# Shaping a minibinder for a plastocyanin-like domain

The target, a plastocyanin-like domain-containing protein from Alphaproteobacteria: MVAANAVDLSLETSLSAAKPLGLRDADITIPLRLGGDMNQYVWSLNGSTWPNPDVLMIKAGQRVVIDMTNHSMMSHPMHLHGHAFQVVAINGQTLNGAVRDTVLVPPMGGVRIAFDADNQGRWALHCHNLFHMMSGMMTEVRYAGVV

The starting binder, 86 residues long: VRTVHLRFSDEELDNIDGLRRMIDQVRDAIQAVLEAKGLSPEERAKALAAADVEPEARDGYETFTIRFRNGKEEVVIIIEFTDDAR

A model of the two together, with the target as the first chain:
């Protein structure tokens, strides 16, 4: 028998109970073009690469939609810090999808995500494939007024 | 077999500045490994595409073991992420 749990799991269970987003029109829709070059191993967001990203500016209180389009032949699991988001479209097909913090964007495909800007800060949005992230596929989602 | 061990806490990675530092350290470690092997840019891209990444989750931390197989040599980079109590 493996060792008994030493960690109280009740807190972790309560944190997993994220609520779906309510119905609300987007205040802002931000395009995010996923690009890359396998020959030079450079991965970009909106034509820019970390540490010089095309920063995505939002404001507290907004319903934010990020419209991700993958212009590469690799899938990209995209991860957003500080927020849970709902998947609201895949390849142009609207859905009332899962609430999560990571979503796979298929090759030459698209995924639209929505979240509420309720957590002031400077937050990373990046490919969760470590090699893609460190080869440029990371940007910042920044709230207006945050330094 | 060369082994590089990098360790980060979840607290360090809660903000973008800590995440930037993690990216720089991981990139530097990988680049040092690939440059020491004398790889061309094209060869480095192939090595990155072919690298095995083995995630392992345990109570309170995660590890990612990255194995680069280029020719007969193997280099292992172990990245450990430690959960803080929350």
């Amino acid at each position: 028998m493996v060792a008994a749990n030493a960690v109280d799991l009740s807190l972790e269970t309560s944190l997993s109970a994220a609520k779906p987003l309510g119905l609300r029109d987007a205040d802002i829709t931000i395009p995010l073009r996923l690009g890359g070059d396998m020959n030079q191993y450079v991965w970009s967001l909106n034509g820019s690469t970390w540490p010089n990203p095309d920063v995505l500016m939002i404001k507290a209180g907004q319903r934010v939609v990020i419209d991700m389009t993958n212009h590469s032949m690799m899938s990209h699991p995209m991860h957003l810090h500080g927020h849970a988001f709902q998947v609201v479209a895949i390849n142009g097909q609207t859905l009332n999808g899962a609430v999560r913090d990571t979503v796979l964007v298929p090759p030459m495909g698209g995924v639209r995500i929505a979240f509420d800007a309720d957590n002031q800060g400077r937050w990373a949005l990046h490919c969760h494939n470590l090699f893609h992230m460190m080869s440029g596929m990371m940007t910042e989602v920044r709230y207006a007024g945050v330094v | 077999v060369r082994t590089v061990h990098l360790r980060f806490s979840d607290e360090e990675l809660d903000n973008i500045d800590g995440l930037r530092r993690m990216i720089d350290q991981v990139r530097d470690a990988i680049q040092a490994v690939l440059e020491a092997k004398g790889l061309s840019p094209e060869e480095r891209a192939k090595a990155l595409a072919a690298a095995d990444v083995e995630p392992e989750a345990r109570d309170g931390y995660e590890t990612f073991t990255i194995r680069f197989r280029n020719g007969k040599e193997e280099v292992v980079i172990i990245i450990e992420f430690t959960d803080d109590a929350r």

The site centers on a hydrophobic helical stretch of the target bearing L130, F131, M133 and M134. Nearby strands supply R122, A124, M138 and E140, and loops add Y41, W50 and H81. The binder lays its second helix across this surface through I16, L19, R20, I23, V26 and I30. Its D17 forms a salt bridge with target R122, its R27 hydrogen-bonds to the backbone of target M134, and its L48, A51, I66 and F68 gather around target F131.

All structures and effects described here are a model's predictions, plausible but untested by experiment.

## L48->T/F68->P

Is L48->T/F68->P a good idea or a bad idea for predicted binding?

Neither, really: predicted binding holds steady. Binder L48, in the third helix, rests against target Y41 and F131, whereas threonine only grazes F131. In the third strand, proline gives up binder F68's contact with target F131. New contacts, from binder V26 to target M134 and binder F64 to target L130, may compensate. The starting design stays.

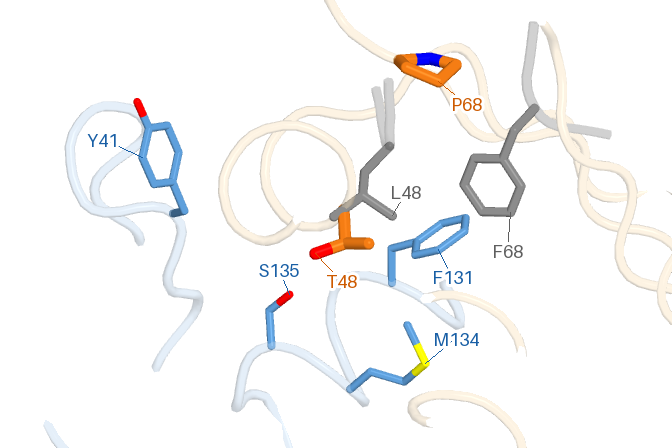
L48->T/F68->P near target Y41 and F131, with old side chains gray, new ones orange and target residues blue. Each close-up shows one of several predicted models, with close polar atoms joined by dashes; the text follows the consensus of the predictions, so the two can differ.

## I66->M

Would swapping the best design so far for the I66->M variant improve it?

No, the model sees a lateral move. Isoleucine in the binder's third strand touches target L130 and F131; methionine keeps only F131, while binder V26 picks up target M134. One hydrophobic side chain seems to stand in for the other, and the change is not kept.

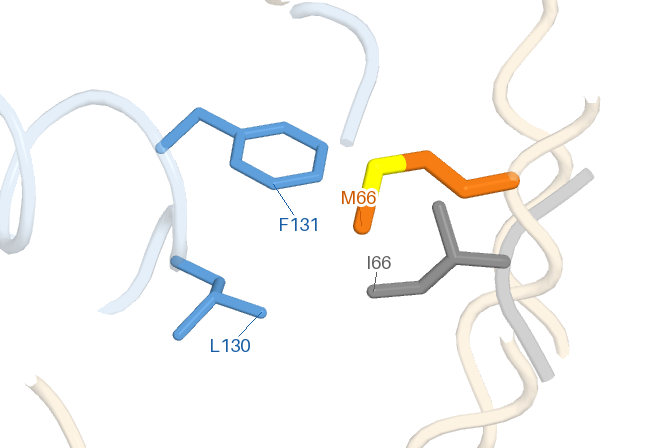
I66->M beside target L130 and F131.

## I16->H

How does I16->H fare against the best design so far?

It is predicted to fare far worse. Binder I16 nestles among target W50, R122, A124, M138 and E140. With histidine, the model cannot place the binder reliably, so there are no new contacts to compare. A polar ring plausibly suits this spot less than an aliphatic chain does. The change is dropped.

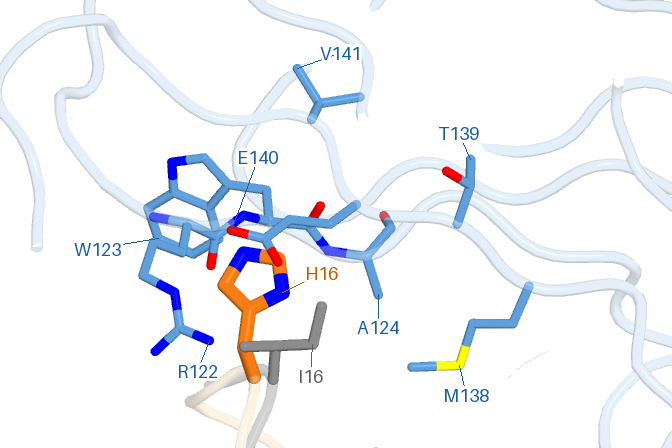
I16->H, laid onto the earlier design's pose, near target R122, A124, M138 and E140.

## M22->I

True or false: M22->I strengthens modelled binding?

False; modelled binding is essentially unchanged. Binder M22, in the second helix, only brushes target M133, and isoleucine makes no lasting contact, though binder V26 gains target M134. There is probably little to lose here. Methionine stays.

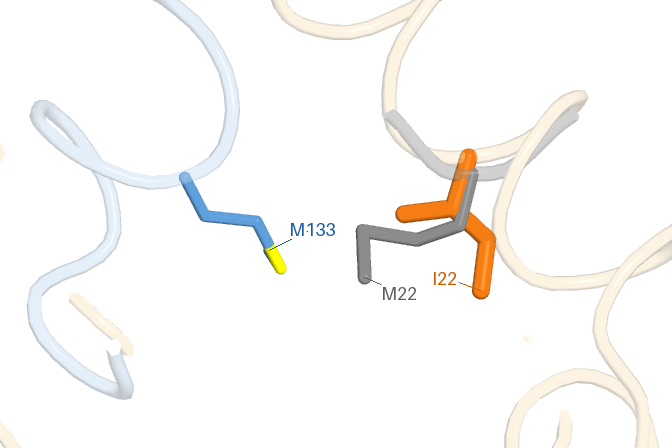
M22->I beside target M133.

## I16->L/I23->A/F81->L

In the model, does I16->L/I23->A/F81->L tighten or loosen the complex?

It tightens the modelled complex. Leucine at binder position 16 keeps target R122, A124 and E140 but lets go of W50 and M138. Binder I23 lies against target M133, M134 and M138, while alanine just skims the first two. Binder position 81, in the fourth strand, has no steady contact before or after. Elsewhere, binder F64 gains target L130 and binder F68 leaves target F131.

These mostly thinner contacts do not explain the gain, and no single change can claim it. All three are carried forward.

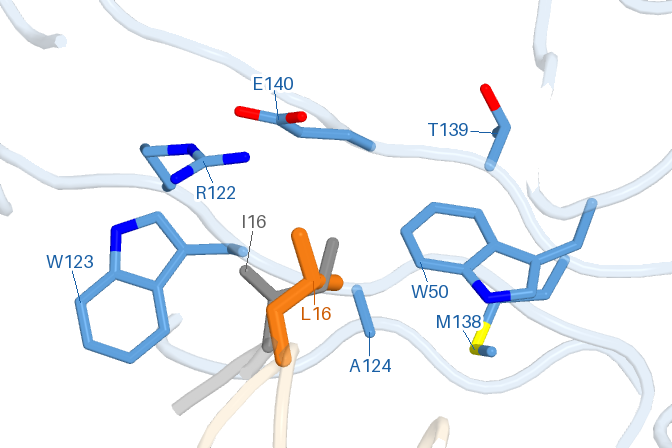
I16->L among target W50, R122, A124 and E140.

## V53->Y/F64->L

Should V53->Y/F64->L count as a predicted gain-of-binding variant?

No, it is predicted to lose binding. In the binder's second strand, position 53 trades target F131 for Y41, while position 64 in the third strand moves from target L130 to Y41 and F131. The binder shifts, its R20 leaving target W50 and its I30 leaving target F131. Reshaping the sheet may unseat the second helix, despite fresh contacts from binder M22. Neither change is kept.

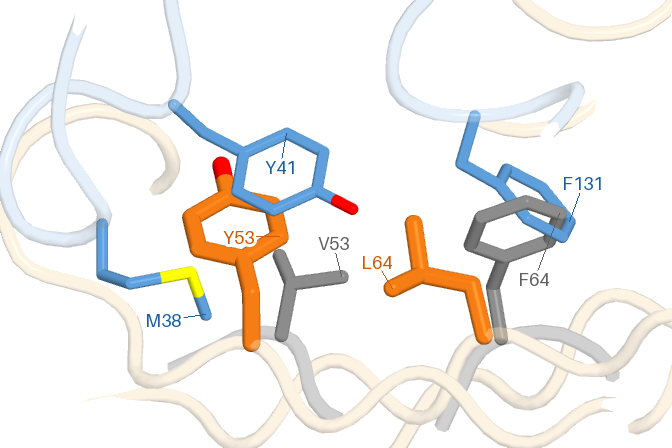
V53->Y/F64->L near target M38, Y41 and F131, with the old binder laid onto the new pose.

## L16->F/I30->V/I66->T

What about L16->F/I30->V/I66->T: good idea or bad?

Bad idea; predicted binding drops. Phenylalanine at binder position 16 keeps target A124 and E140 but exchanges R122 for W50. The smaller binder V30 still meets target F131 and M134, and binder T66 still meets F131. A rigid ring at 16 or a polar hydroxyl beside target F131 could be responsible, but this step cannot separate them. The set is discarded.

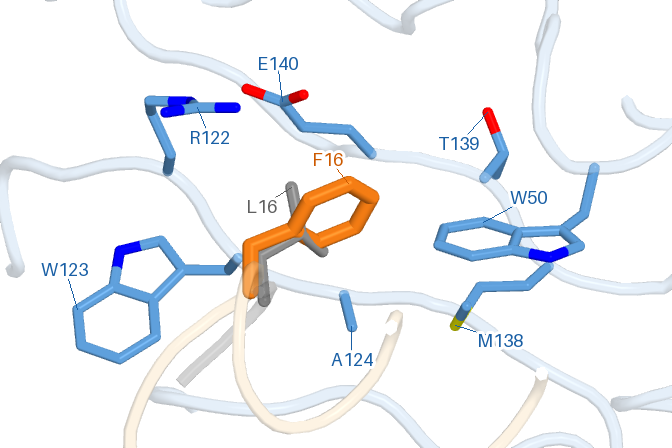
L16->F among target W50, R122, A124 and E140.

## R20->E/F64->Q

Would moving to R20->E/F64->Q improve on the best design so far?

Yes, the model predicts an improvement. Binder position 20 leans on target W50 as either arginine or glutamate. Glutamine at binder position 64 preserves phenylalanine's contact with target L130 and adds hydrogen bonds to the backbone of H128 and L130. Binder A23 also settles against target M134, and binder I79 against target L130.

An amide can satisfy backbone groups at the rim of a hydrophobic patch, which is an attractive explanation, although the glutamate may contribute too. Both changes are carried forward.

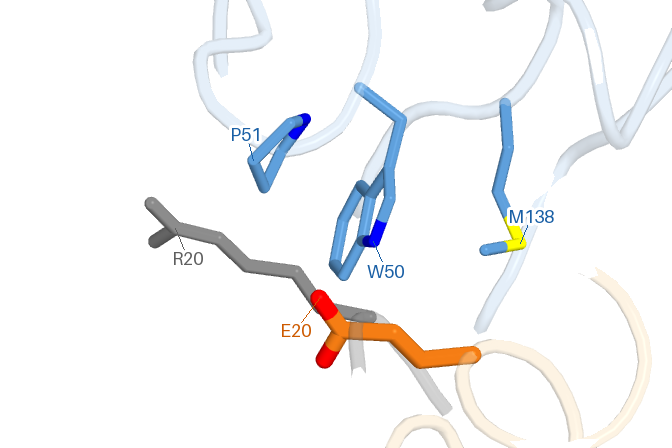
R20->E near target W50, P51 and M138.

## L19->F/R86->E

How does L19->F/R86->E fare?

Far worse, by prediction. Binder L19, in the second helix, touches target H81 and M138, and phenylalanine extends this to H126 and M133. Binder position 86, at the chain's end, has no steady contact with either charge. The wider contacts do not account for the loss; the stiff ring may fit awkwardly, or the charge reversal may act indirectly. Both are dropped.

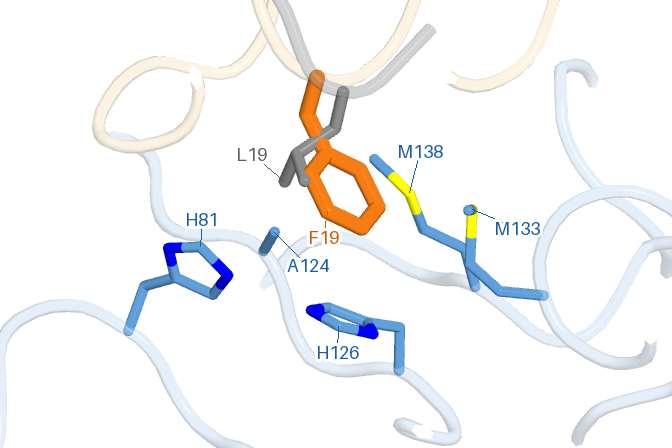
L19->F among target H81, H126, M133 and M138.

## A23->Y/A45->L/G60->Y

True or false: A23->Y/A45->L/G60->Y strengthens computed binding?

False; computed binding gets much weaker. Where binder A23 touches only target M134, tyrosine adds W50, M133 and a hydrogen bond to the M134 backbone. Binder A45 sits against target Q40, but leucine merely grazes N39, Q40 and Y41. In a binder loop, Y60 reaches target P77, H128 and N129, where glycine has no steady partner.

The binder shifts, losing its R27 hydrogen bond to target M134, its L19 contact with target M138 and its V53 contact with target F131. The added bulk may pry it from a better position. Nothing is kept.

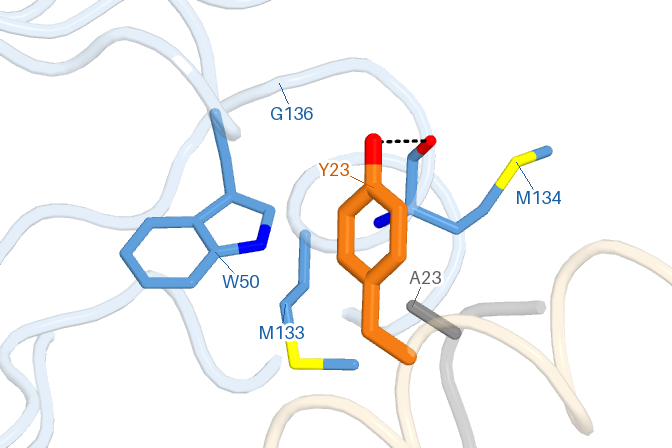
A23->Y beside target W50, M133 and M134.

## L16->W/L81->F

Does L16->W/L81->F tighten or loosen the modelled complex?

It loosens the modelled complex greatly. Binder L16 now touches target W50, R122, A124 and E140; tryptophan adds W123, M138 and a hydrogen bond to the R122 backbone. Binder position 81 meets target L130 either way. Farther along the second helix, however, binder A23 loses its contact with target M134, and binder R27 its hydrogen bond. The large ring may gain local contacts at the rest of the helix's expense. Both leucines stay.

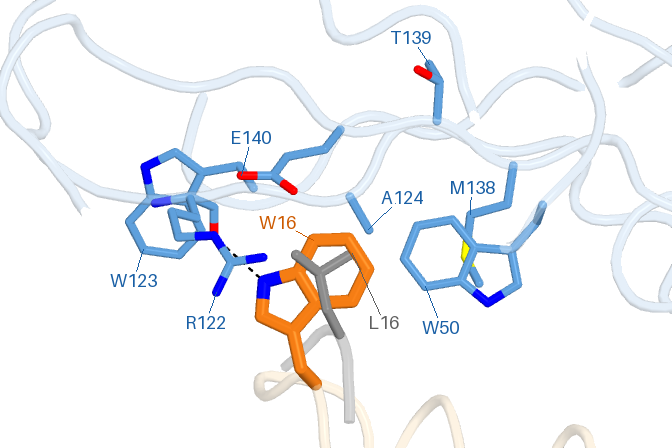
L16->W among target W50, R122, W123, M138 and E140.

## L48->A/D83->S/R86->T

Is L48->A/D83->S/R86->T a gain-of-binding variant in the model?

No, it shows a large predicted loss. Binder L48 rests on target Y41, which alanine hardly reaches. The binder moves, and its I30 comes off target F131. Positions 83 and 86 in the binder's tail make no lasting contact before or after, so the missing leucine is the natural suspect, though an unproven one. The changes are set aside.

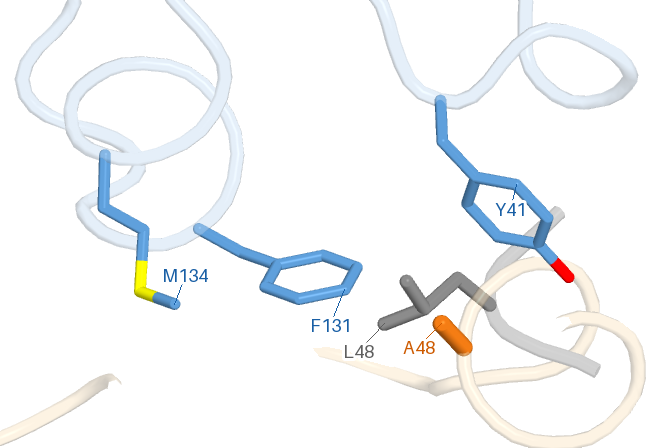
L48->A near target Y41, F131 and M134.

## L48->V/Q64->H

Is L48->V/Q64->H a good or a bad idea?

A bad one; expected affinity falls. Valine at binder position 48 touches target F131 instead of Y41. Histidine at binder position 64 stays against target L130 but lacks glutamine's hydrogen bonds to the H128 and L130 backbone, and binder I79 loses target L130. This supports a role for those bonds without isolating it. Neither change is kept.

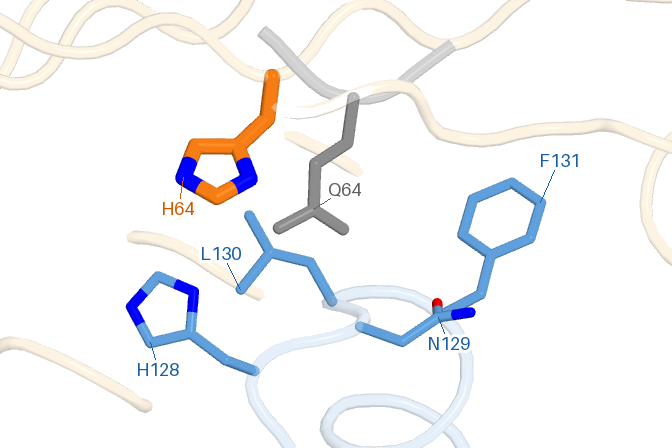
Q64->H beside target H128, N129, L130 and F131.

## L16->Y

Would swapping in L16->Y give a better design?

No, it is a predicted setback. Tyrosine keeps binder L16's contacts with target A124 and E140, gains M138 and hydrogen-bonds to the backbone of T139 and E140, but leaves W50 and R122. The new bonds apparently do not make up for the altered fit. Every ring tried here accompanies a loss, suggesting a preference for compact aliphatic shapes. Leucine stays.

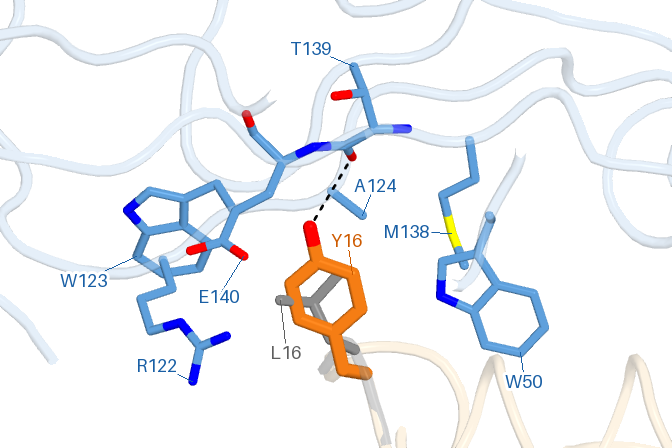
L16->Y near target A124, M138, T139 and E140.

## A45->G/N70->I/I79->T

How does A45->G/N70->I/I79->T compare with the best design so far?

It fares far worse in the model. Glycine removes binder A45's contact with target Q40 and may destabilize the third helix. Binder I79, in the fourth strand, touches target L130 and F131, while the more polar threonine holds only L130. Binder position 70 has no steady target partner in either form. Any of the three could contribute, and none is kept.

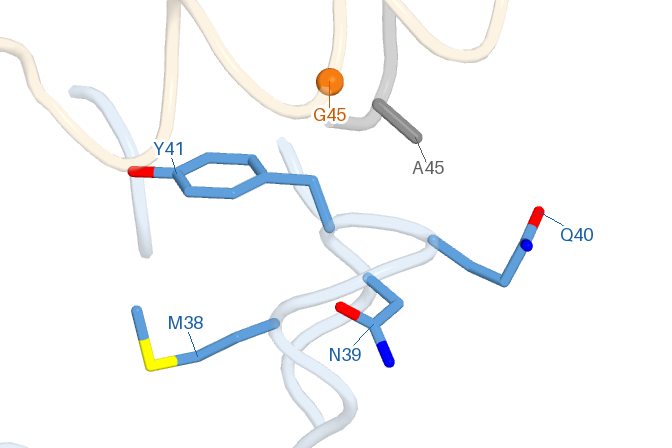
A45->G near target N39, Q40 and Y41.

## L19->M

True or false: L19->M strengthens predicted binding?

True, predicted binding improves. Binder L19 touches target H81 and M138, and methionine also reaches H126 and M133. This change comes alone, so it earns the credit. Phenylalanine meets the same residues in a far poorer variant, albeit alongside R86->E, which suggests that a slim, flexible chain fits where a ring struggles. Methionine is carried forward.

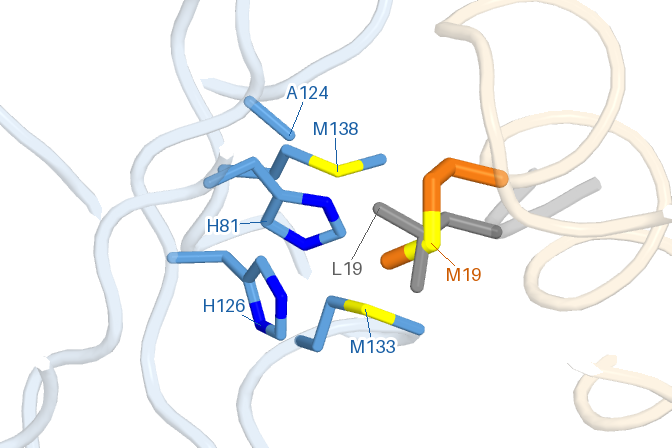
L19->M among target H81, H126, M133 and M138.

## V26->M/I30->V

In the model, is the complex tighter or looser with V26->M/I30->V?

The modelled complex is tighter. Binder V26 and I30, a helical turn apart, both touch target F131 and M134. Methionine at 26 adds target L130, valine at 30 retains only M134, and binder A23 gains target M133. Lengthening one side chain while trimming its neighbor may match the surface better. Both are kept, their separate shares unknown.

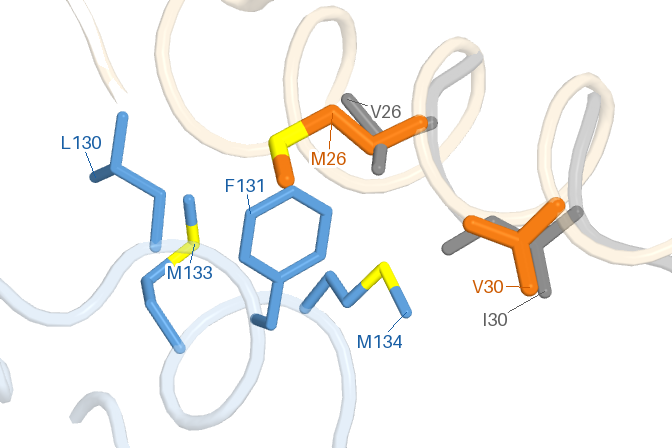
V26->M/I30->V against target L130, F131, M133 and M134.

## The resulting design

The best design overall: VRTVHLRFSDEELDNLDGMERMADQMRDAVQAVLEAKGLSPEERAKALAAADVEPEARDGYETQTIRFRNGKEEVVIIIELTDDAR

It carries I16->L/L19->M/R20->E/I23->A/V26->M/I30->V/F64->Q/F81->L. It is predicted to be far better than the starting design, and the model is confident of its interface.

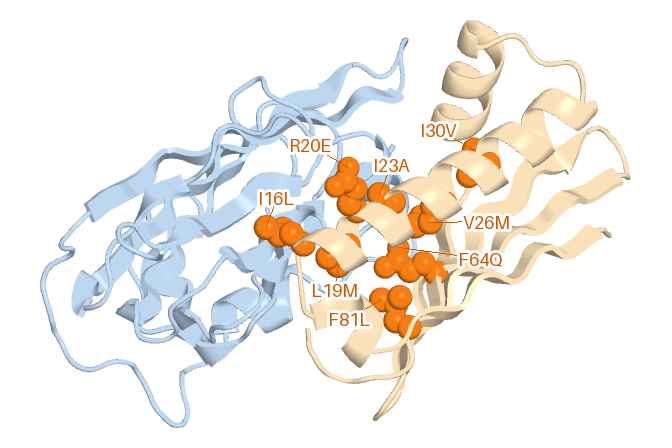
The whole final complex, with the target pale blue, the binder pale orange and side chains that differ from the start as orange spheres.

## What does this target want from a binder?

The predictions favor a helix of well-fitted, mostly nonaromatic hydrophobic side chains. Binder position 16 suits leucine against target W50, R122, A124 and E140. Position 19 suits methionine, reaching target H81, H126, M133 and M138. Binder M26, accompanied by the small A23 and V30, covers the target's hydrophobic helical stretch, while binder E20 rests on target W50 and binder R27 bonds to the target's M134 backbone.

Around that helix, the favored design keeps binder V53, I66, I79 and L81 hydrophobic over the patch formed by target L130 and F131. Binder Q64 offers an amide to the backbone of target H128 and L130, and binder A45 and L48 meet target Q40 and Y41.

The predictions argue against rings at binder position 16. Less certainly, because those changes come in groups, they also disfavor rings at 19 and 23, threonine at 66 or 79, glycine at 45, alanine at 48 and the loss of Q64. Extra contacts alone are a poor guide, especially when they displace the helix from target M134.